Target, the ATP synthase gamma chain from Candidatus Bipolaricaulota: MAAKLRQLRRRIRNIHHIRQIAKAMYTIAMSQVILRKRELLGARPFSDEALRILSDLASWAKMNFVTHPLLDGNGKPGVGLLVVNADRGLCGRYVDDVNRAASEFLQQKGEAKLILVGDKAIRYFRRGSWPILRTYRRLERPNLSHARQIAKDILDLYTEVGEIHAVYTEFRGELLQKVRVERLLPIPVVLGTPRETLVEPDIPFLLGELGELWLLGRVYRLLLEAKTSEHAARRQAMKAATDNADELLEKLTIQYNKARQQRITLELMDIMGGAEAIREEL

Starting design, a minibinder of 93 residues: MSYEEALKEFKKLFEEVVENLDDEELKKQLKVVGKSILEFAKEDPDDVKKLALQWILVAIDFAQKEIMQKNPELFDKLKDLYNIFEEFYKEME

A model of the two together, with the target as the first chain:
């Protein structure tokens, strides 16, 4: 009985120690969601507007029989895949969902070449059969310099393959993140009826320059989408760990109180039994 | 790697990260928390041990974040250790 009470008390004390830091760790995870979400929301309008402008120019170019490989394709076989995953775990199904979506895409396409972001993608695909052209690790805070380098690698790969796609996790809310497989090249412009406006004589040059600018902005956005989603998933995992600690603490407290009541009852029985034994001897 | 060897490696690597923290109050708290997690990890009941494994994963993730840009070698060791404990945790689910 005394050993059981000491054991339960030790367990309760240890959970209280864990809980002392749990709020701080959860707060750190939440601050990362807030910061990355702010950066993401700042990047979305540029990416969207650049695609709208490119779509208008592409519609004009089509009407005038002007082509550009970034918009119309380059005629080559094969695909490239940018896979954006985490460097660390503790983000629920985030890691596995991205790697599974990437694997399913690659099996459907057959021959492919990879650009990998994040140690969890690198580890997963290094054991596979697809060539890995470039890896990026520990992009703790994605910036334009990171996006520029990845965009350059995508453009270099586009000289060898006909399509470039990305697999990443889109941030849709703090409780909702969804893996996407999206085409980056040829740029997914939306063709329509172009407005009758004066257009500069250097449209092929403009298409190239704006196409590359869009790609840079899109890569930056998808890195921010992925990082924001990763932190949201990690926050959810930390909350679950905290809730599990609270649940166990409640269970152990009930067990401790029950064992303490049983010990008090046994001590009363010993006192009463000792008093009866003394009385009988007298 | 055995469970006992993994716990010894966790203690070693986590303490290395904690000793290099600038915040003295956080350092004190994490030393106490690390010790409490390790005491739980040696318990026999599945619900206590499962909780300990979960918080080992949280602790390793925190350590990785703290040294991600400072010490890539230690980051990789913690990554490998995370995978080992994640497997132990999944076996208990």
């Amino acid at each position: 009985m005394a050993a059981k009470l000491r054991q339960l008390r030790r367990r309760i004390r240890n959970i209280h120690h864990i809980r002392q830091i749990a709020k701080a760790m959860y707060t750190i995870a939440m601050s990362q969601v807030i910061l990355r979400k702010r950066e993401l929301l700042g990047a979305r309008p540029f990416s969207d507007e650049a695609l709208r402008i490119l779509s208008d120019l592409a519609s004009w170019a089509k009407m005038n029989f002007v082509t550009h490989p970034l918009l119309d394709g380059n005629g080559k076989p094969g695909v490239g895949l940018l896979v954006v995953n985490a460097d660390r775990g503790l983000c629920g199904r985030y890691v596995d969902d991205v790697n599974r979506a990437a694997s399913e895409f690659l099996q459907q396409k057959g021959e492919a070449k990879l650009i990998l972001v994040g140690d969890k993608a690198i580890r997963y695909f290094r054991r596979g059969s697809w060539p890995i052209l470039r890896t990026y690790r520990r992009l703790e805070r994605p910036n334009l310099s990171h996006a520029r380098q990845i965009a350059k690698d995508i453009l270099d790969l586009y000289t060898e393959v006909g399509e470039i796609h990305a697999v990443y996790t889109e941030f849709r809310g703090e409780l909702l993140q969804k893996v996407r497989v999206e085409r980056l090249l040829p740029i997914p412009v939306v063709l329509g009826t172009p407005r009758e406006t004066l257009v500069e004589p250097d449209i092929p040059f403009l298409l190239g320059e704006l196409g590359e600018l869009w790609l840079l902005g899109r890569v930056y956005r998808l890195l921010l989408e992925a990082k924001t989603s990763e932190h949201a998933a990690r926050r959810q995992a930390m909350k679950a760990a905290t809730d599990n600690a609270d649940e166990l603490l409640e269970k152990l407290t009930i067990q401790y109180n029950k064992a303490r009541q049983q010990r008090i009852t046994l001590e009363l029985m010993d006192i009463m039994g000792g008093a009866e034994a003394i009385r009988e001897e007298l | 790697m055995s469970y006992e060897e993994a716990l010894k490696e966790f203690k070693k690597l986590f303490e290395e990260v904690v000793e290099n923290l600038d915040d003295e109050e956080l350092k004190k708290q994490l030393k106490v928390v690390g010790k409490s997690i390790l005491e739980f990890a040696k318990e026999d009941p599945d619900d206590v041990k499962k909780l300990a494994l979960q918080w080992i994963l949280v602790a390793i993730d925190f350590a990785q974040k703290e040294i991600m840009q400072k010490n890539p070698e230690l980051f990789d060791k913690l990554k490998d250790l995370y995978n080992i404990f994640e497997e132990f945790y999944k076996e208990m689910e």

The site had two parts. Helices of the target presented a largely nonpolar surface, including Ile18, Ile21, Met25, Ala241 and Leu248, bordered by Arg10, Arg11 and Asn14. Beside it lay the target's Arg88, Gly89 and Leu90 loop and a charged region containing Asp119, Lys120 and Arg123. The binder met the site with its second, third and fourth helices and the loop after the second. All structures and binding effects described here were inferred by computation, and none was observed experimentally.

## Step 1: Positions 48 and 62

Should alanine be put in place of Val48 and methionine in place of Phe62, the prediction ran, recognition of the target would deteriorate sharply. In the starting design, Val48 rested against the target's Arg11 and Phe62 against its Met25. The variant could not be placed on the target with confidence. Alanine offers less surface than valine, and methionine is more flexible than an aromatic ring, so either substitution could have loosened the packing. Neither was kept.

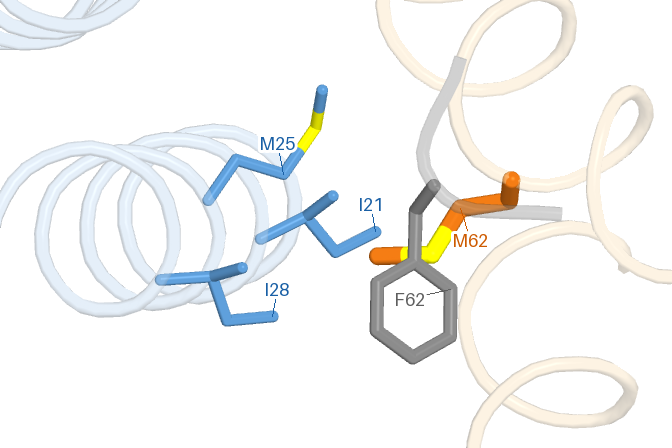
Methionine in place of Phe62 is shown near the target's Ile21, Met25 and Ile28, with the old side chain gray, the new one orange and target residues blue. Here and below, any dashes link polar atoms that lie close in one sampled model; only those that persist from model to model count as bonds in the text.

## Step 2: Position 57

With valine in place of Leu57, the binder was expected to bind far less avidly. Leu57, in the third helix, had no steady contact with the target, so contacts did not explain why the variant lacked a reliable binding mode. Valine branches close to the backbone and suits helices less well than leucine, which may have unsettled the binder itself. Leucine stayed.

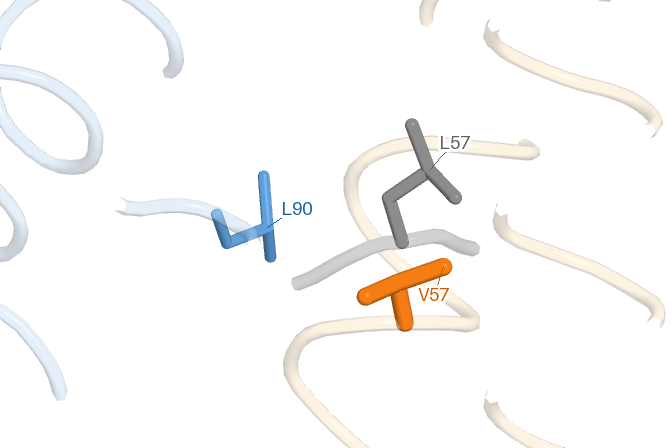
Valine in place of Leu57 is shown with the target's Leu90.

## Step 3: Positions 36 and 64

In essence, glutamate in place of Ser36 and methionine in place of Gln64 pushed predicted binding steeply downward. Ser36, in the second helix, had formed hydrogen bonds to the target's Asn14 and His17, while Gln64, in the third, lay against its Arg88. No convincing complex emerged, and this step alone could not divide the loss between the substitutions. Both were set aside.

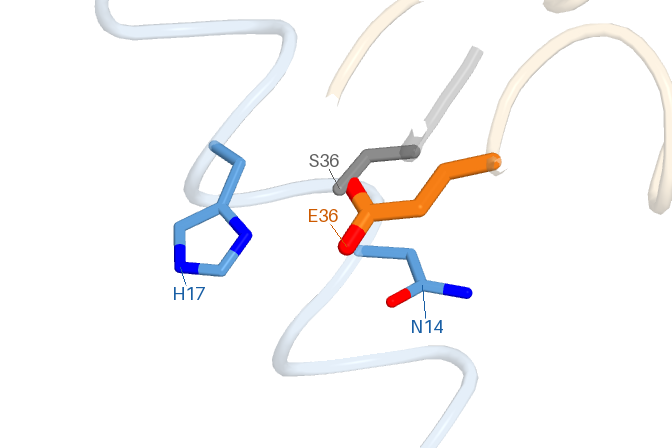
Glutamate in place of Ser36 is shown with the target's Asn14 and His17.

## Step 4: Position 83

Computed binding strength for the variant with glutamine in place of Asn83 seemed far lower than for the starting design, which remained the best design so far. From the fourth helix, Asn83 had hydrogen-bonded to the target's Lys120 and Arg123, whereas the variant's position on the target was uncertain. Glutamine carries the same amide one methylene farther out, which suggested that reach mattered here as well as polarity.

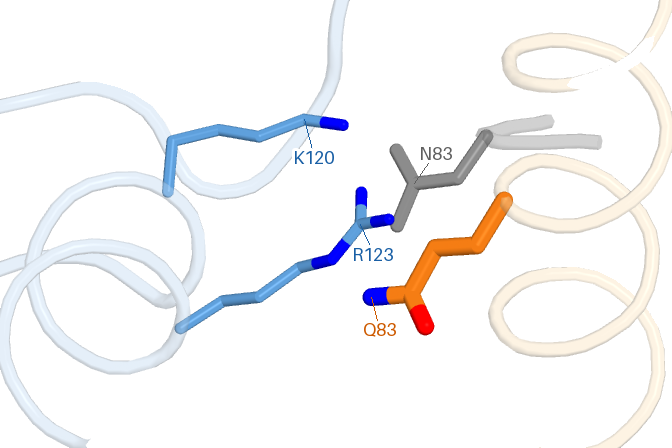
Glutamine in place of Asn83 is shown with the target's Lys120 and Arg123.

## Step 5: Position 51

According to the prediction, the variant with histidine in place of Leu51 bound worse than the best design so far. Leu51, in the third helix, had nestled among the target's Ile15, Asn244, Ala245 and Leu248. Histidine still touched Asn244 and Leu248 and added a hydrogen bond to Asn244, but it gave up Ile15 and Ala245, and contacts elsewhere shifted. The new bond apparently did not repay the cost of setting a polar ring in mostly nonpolar surroundings. Leucine was retained.

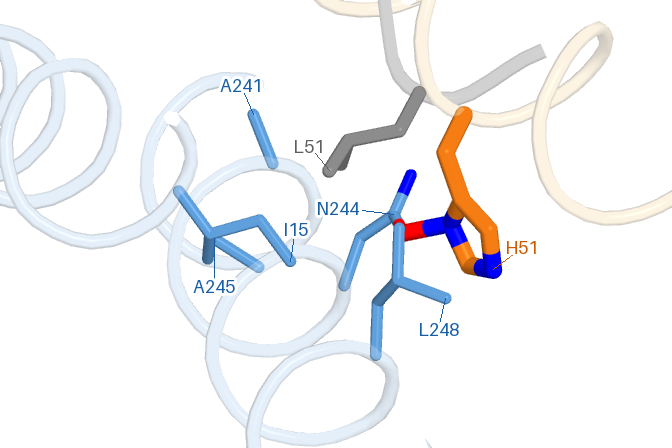
Histidine in place of Leu51 is shown with the target's Ile15, Asn244, Ala245 and Leu248.

## Step 6: Positions 58 and 83

Were phenylalanine put in place of Val58 and tryptophan in place of Asn83, modelled recognition would deteriorate greatly. Val58 had met the target's Leu90, and Asn83 its Lys120 and Arg123. No dependable arrangement was found for the variant, which was dropped. Either large ring could have crowded the interface, and tryptophan also lacks the side-chain oxygen with which asparagine accepts hydrogen bonds.

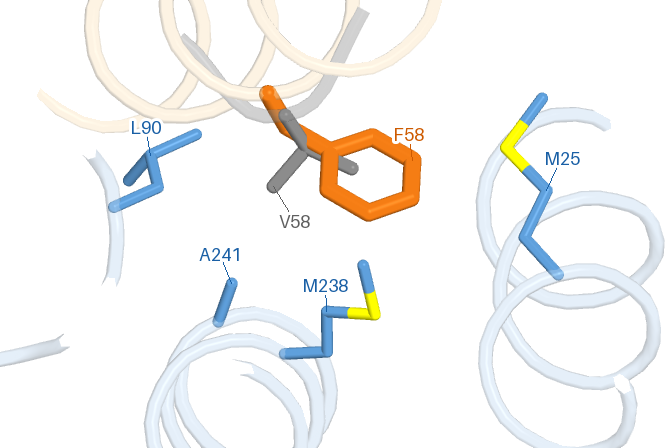
Phenylalanine in place of Val58 is shown with the target's Met25, Leu90, Met238 and Ala241.

## Step 7: Position 36

With only glutamate in place of Ser36, the binder was predicted to bind much less avidly, and its placement was again unresolved. This substitution was therefore enough to cause a large loss like that in step 3, although the effect of methionine at position 64 remained unknown. Serine's small hydroxyl had reached the target's Asn14 and His17, and a longer, charged side chain probably fitted that space poorly. Serine was kept.

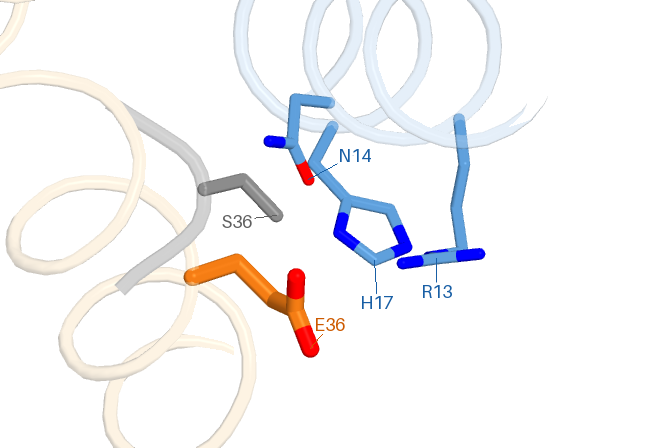
Glutamate in place of Ser36 is shown with the target's Arg13, Asn14 and His17.

## Step 8: Position 54

Put simply, isoleucine in place of Gln54 drove computed binding far downward. Gln54, in the third helix, had leaned on the target's Ala241 and hydrogen-bonded to its Asn244. The variant yielded no trustworthy complex and was not carried forward. An isoleucine side chain cannot make that bond, and its branched shape may also have sat badly against the target helix.

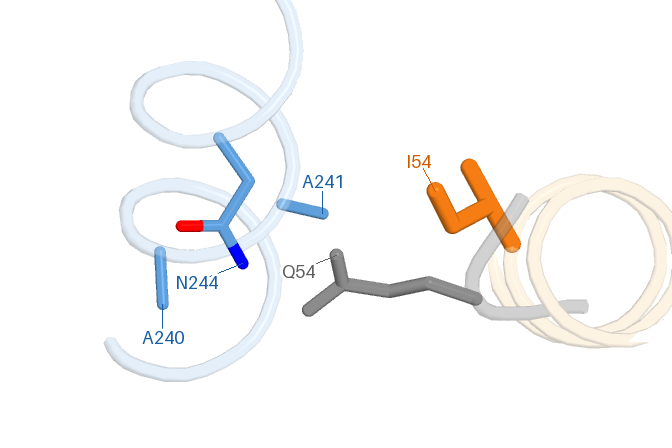
Isoleucine in place of Gln54 is shown laid onto the earlier design's pose, with the target's Ala240, Ala241 and Asn244.

## Step 9: Positions 57 and 61

Predicted binding strength with lysine in place of Leu57 and glutamate in place of Asp61 appeared far lower than for the best design so far. Leu57 had no consistent partner, but Asp61 had formed salt bridges with the target's Arg88 and Arg234 and touched its Leu90. The variant had no well-defined bound position. Glutamate may have carried the charge beyond its best location, or lysine may have disturbed the helix or repelled the arginines. Neither substitution was adopted.

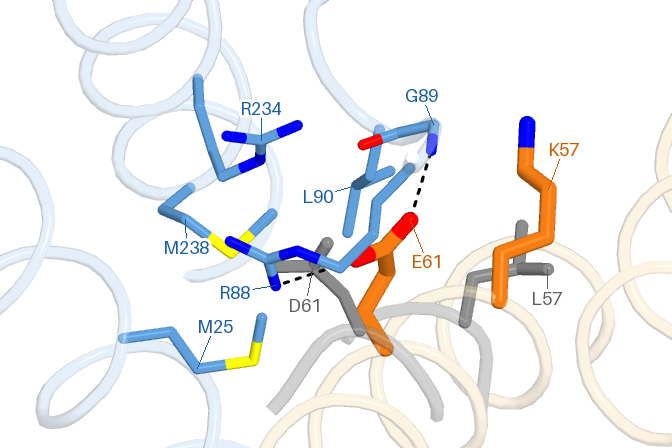
Glutamate in place of Asp61 and lysine in place of Leu57 are shown with target residues including Arg88, Leu90 and Arg234.

## Step 10: Position 45

By the prediction, the variant with aspartate in place of Pro45 bound better than the best design so far. Pro45, in the loop between the second and third helices, had rested on the target's Arg11, yet aspartate made no steady contact, so any benefit seemed indirect. The binder's Val33 gained contact with the target's His17, and Ser36 traded its hydrogen bond to His17 for packing against Ile18. The salt bridge to the target's Arg10 passed from Glu43 to Glu39, and Val48 lost touch with Arg11. A more flexible loop, or negative charge near these arginines, may have helped. Asp45 was carried forward.

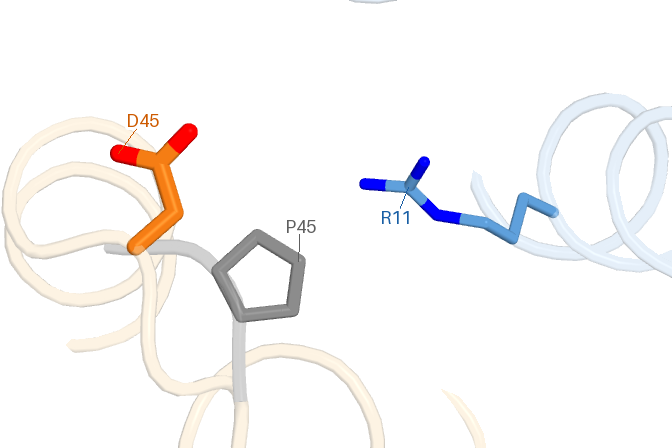
Aspartate in place of Pro45 is shown with the target's Arg11.

## Step 11: Positions 82 and 90

Should alanine stand in place of Tyr82 and glycine in place of Lys90, both in the binder's fourth helix, recognition was expected to deteriorate severely. Tyr82 had covered the target's Gly89 and Leu90 and hydrogen-bonded to the latter's backbone, whereas the binder's Lys90 only grazed the target's Asp96. Neither replacement held a contact, and new salt bridges elsewhere did not compensate. Losing the tyrosine was a plausible cause, but glycine could also have weakened the helix. The pair was discarded.

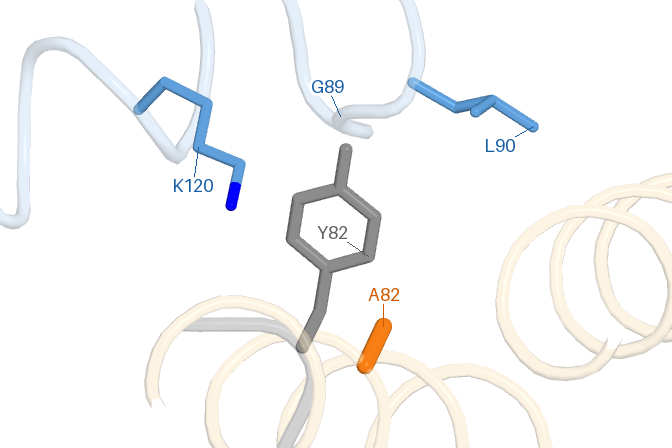
Alanine in place of Tyr82 is shown with the target's Gly89, Leu90 and Lys120.

## Step 12: Positions 55 and 76

With leucine in place of Trp55 and tryptophan in place of Asp76, the modelled binder held the target far less avidly. Trp55, in the third helix, had spanned the target's Ile15, Ile18, Ala245 and Leu248 and hydrogen-bonded to the backbone of Ala241. Asp76 had paired with the target's Arg137, although it lay near the like-charged Asp119. The variant could not be positioned reliably, perhaps through either loss, and was not kept.

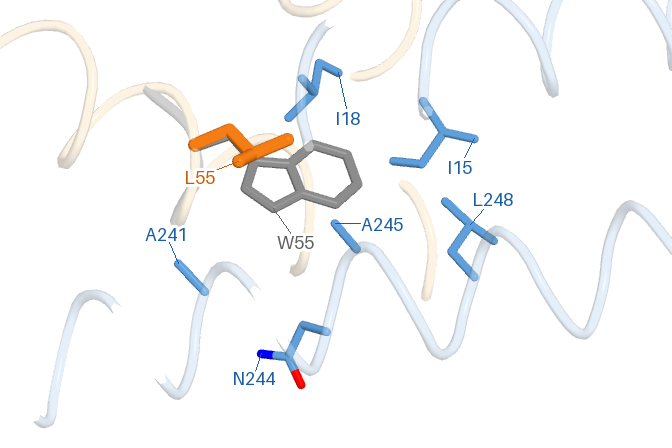
Leucine in place of Trp55 is shown laid onto the earlier design's pose, with the target's Ile15, Ile18, Ala241, Ala245 and Leu248.

## Step 13: Positions 33 and 83

In short, leucine in place of Val33 and aspartate in place of Asn83 pushed predicted binding strongly upward. In the second helix, Val33 had touched the target's His17 and Ile21, while leucine lay against Ile18 and Ile21, a wholly nonpolar pair. Asn83 had hydrogen-bonded to the target's Lys120, while aspartate formed salt bridges with both Lys120 and Arg123. Unlike glutamine or tryptophan, it kept asparagine's size and added a complementary charge.

Elsewhere, the binder's Asp45 and Asp47 gained salt bridges to the target's Arg11 and Lys251, respectively, while Ser36 and Ile37 left Ile18 and Glu39 lost its bridge to Arg10. Both substitutions made chemical sense, but neither was tested alone. Together with Asp45, they formed the best design so far.

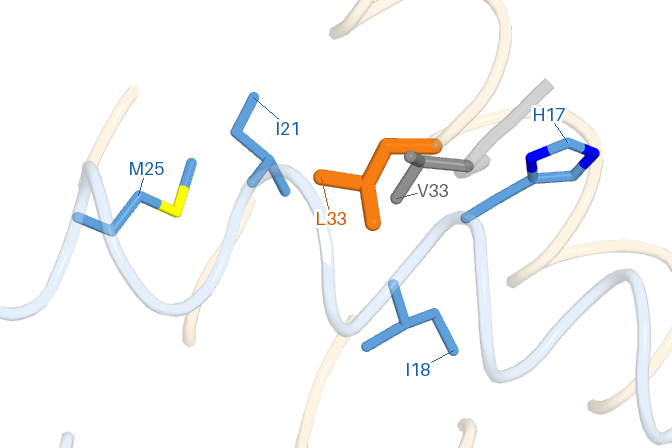
Leucine in place of Val33 is shown with the target's His17, Ile18, Ile21 and Met25.

## Step 14: Position 48

Computed binding strength for the variant with leucine in place of Val48 seemed about level with the best design so far. Leucine preserved valine's contact with the target's Arg11 and also reached its Leu248, but the binder's Glu43 and Asp45 no longer packed against Arg11. The gain and losses may have cancelled, and valine stayed.

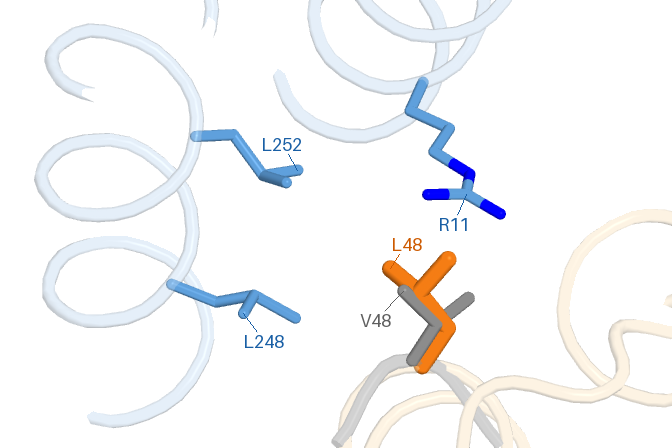
Leucine in place of Val48 is shown with the target's Arg11, Leu248 and Leu252.

## Step 15: Position 55

According to the prediction, the variant with phenylalanine in place of Trp55 bound far worse than the best design so far. Trp55 by then lay against the target's Ile18, Ala22, Met238 and Ala241, still bonded to the Ala241 backbone. With phenylalanine, no credible complex was obtained. Its ring is smaller and has no hydrogen-bond donor, so aromatic character alone appeared insufficient, a reading also consistent with step 12. Tryptophan remained.

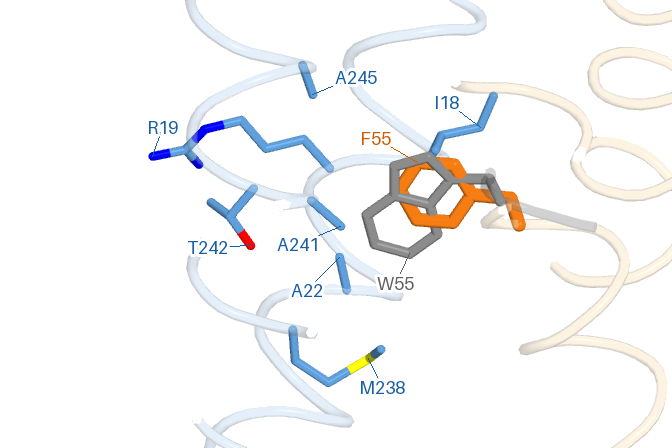
Phenylalanine in place of Trp55 is shown with the target's Ile18, Ala22, Met238 and Ala241.

## Step 16: Position 51

Were alanine put in place of Leu51, predicted recognition would deteriorate sharply. Leucine had fitted against the target's Asn244, Ala245 and Leu248, whereas alanine merely brushed Asn244. Among other shifts, the binder's Ser36 lost its hydrogen bond to the target's Asn14. Taken with the histidine variant, this suggested that position 51 needed both bulk and nonpolar character. The substitution was not kept.

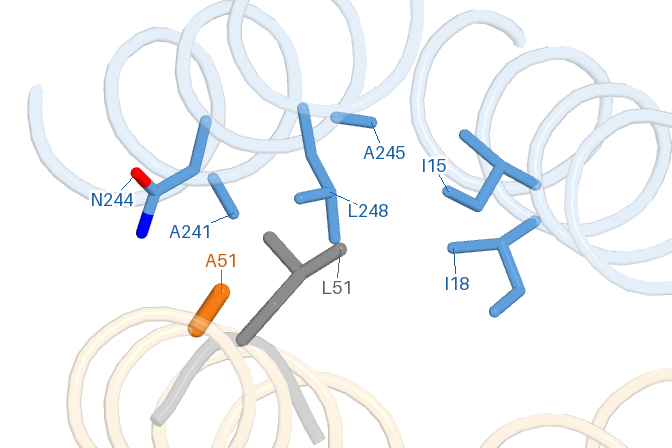
Alanine in place of Leu51 is shown with target residues including Asn244, Ala245 and Leu248.

## The resulting design

The best design overall came from step 13 and was predicted to bind far better than the start, with a confidently modelled interface. It carried leucine in place of Val33, aspartate in place of Pro45 and aspartate in place of Asn83.

Its sequence was: MSYEEALKEFKKLFEEVVENLDDEELKKQLKVLGKSILEFAKEDDDDVKKLALQWILVAIDFAQKEIMQKNPELFDKLKDLYDIFEEFYKEME

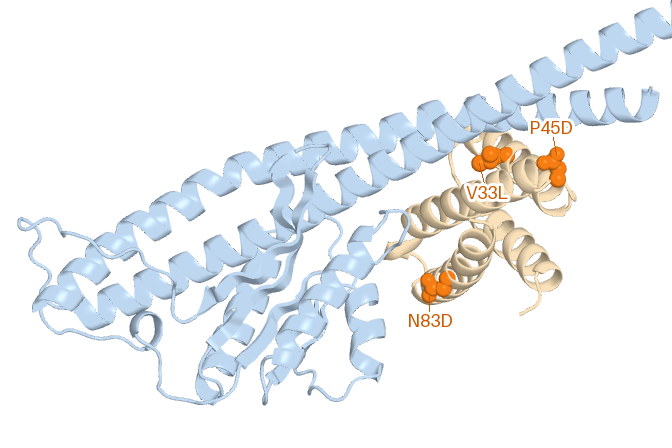
The whole final complex is shown with the target pale blue, the binder pale orange and the side chains that differ from the start as orange spheres.

Against the target's helices, the predictions favored a nonpolar core secured by hydrogen bonds. Single substitutions gave the clearest support to the binder's Trp55 for its broad ring and backbone bond, Leu51 for aliphatic bulk, Gln54 for its amide and Ser36 for its small polar side chain. Leu33, Phe40, Val58, Phe62 and Tyr82 extended the packing, although their individual contributions were not isolated. Position 48 accepted valine or leucine.

Around that core, the predictions favored short acidic side chains facing the target's basic residues: Asp45 by Arg11 and, on evidence from paired substitutions, Asp61 by Arg88 and Arg234 and Asp83 by Lys120 and Arg123. They argued against shrinking the binder's Leu51 or Trp55, making position 51 polar or position 54 nonpolar, and lengthening the side chains at 36 or 83. They also favored keeping Leu57, which appeared to matter even without a steady contact with the target.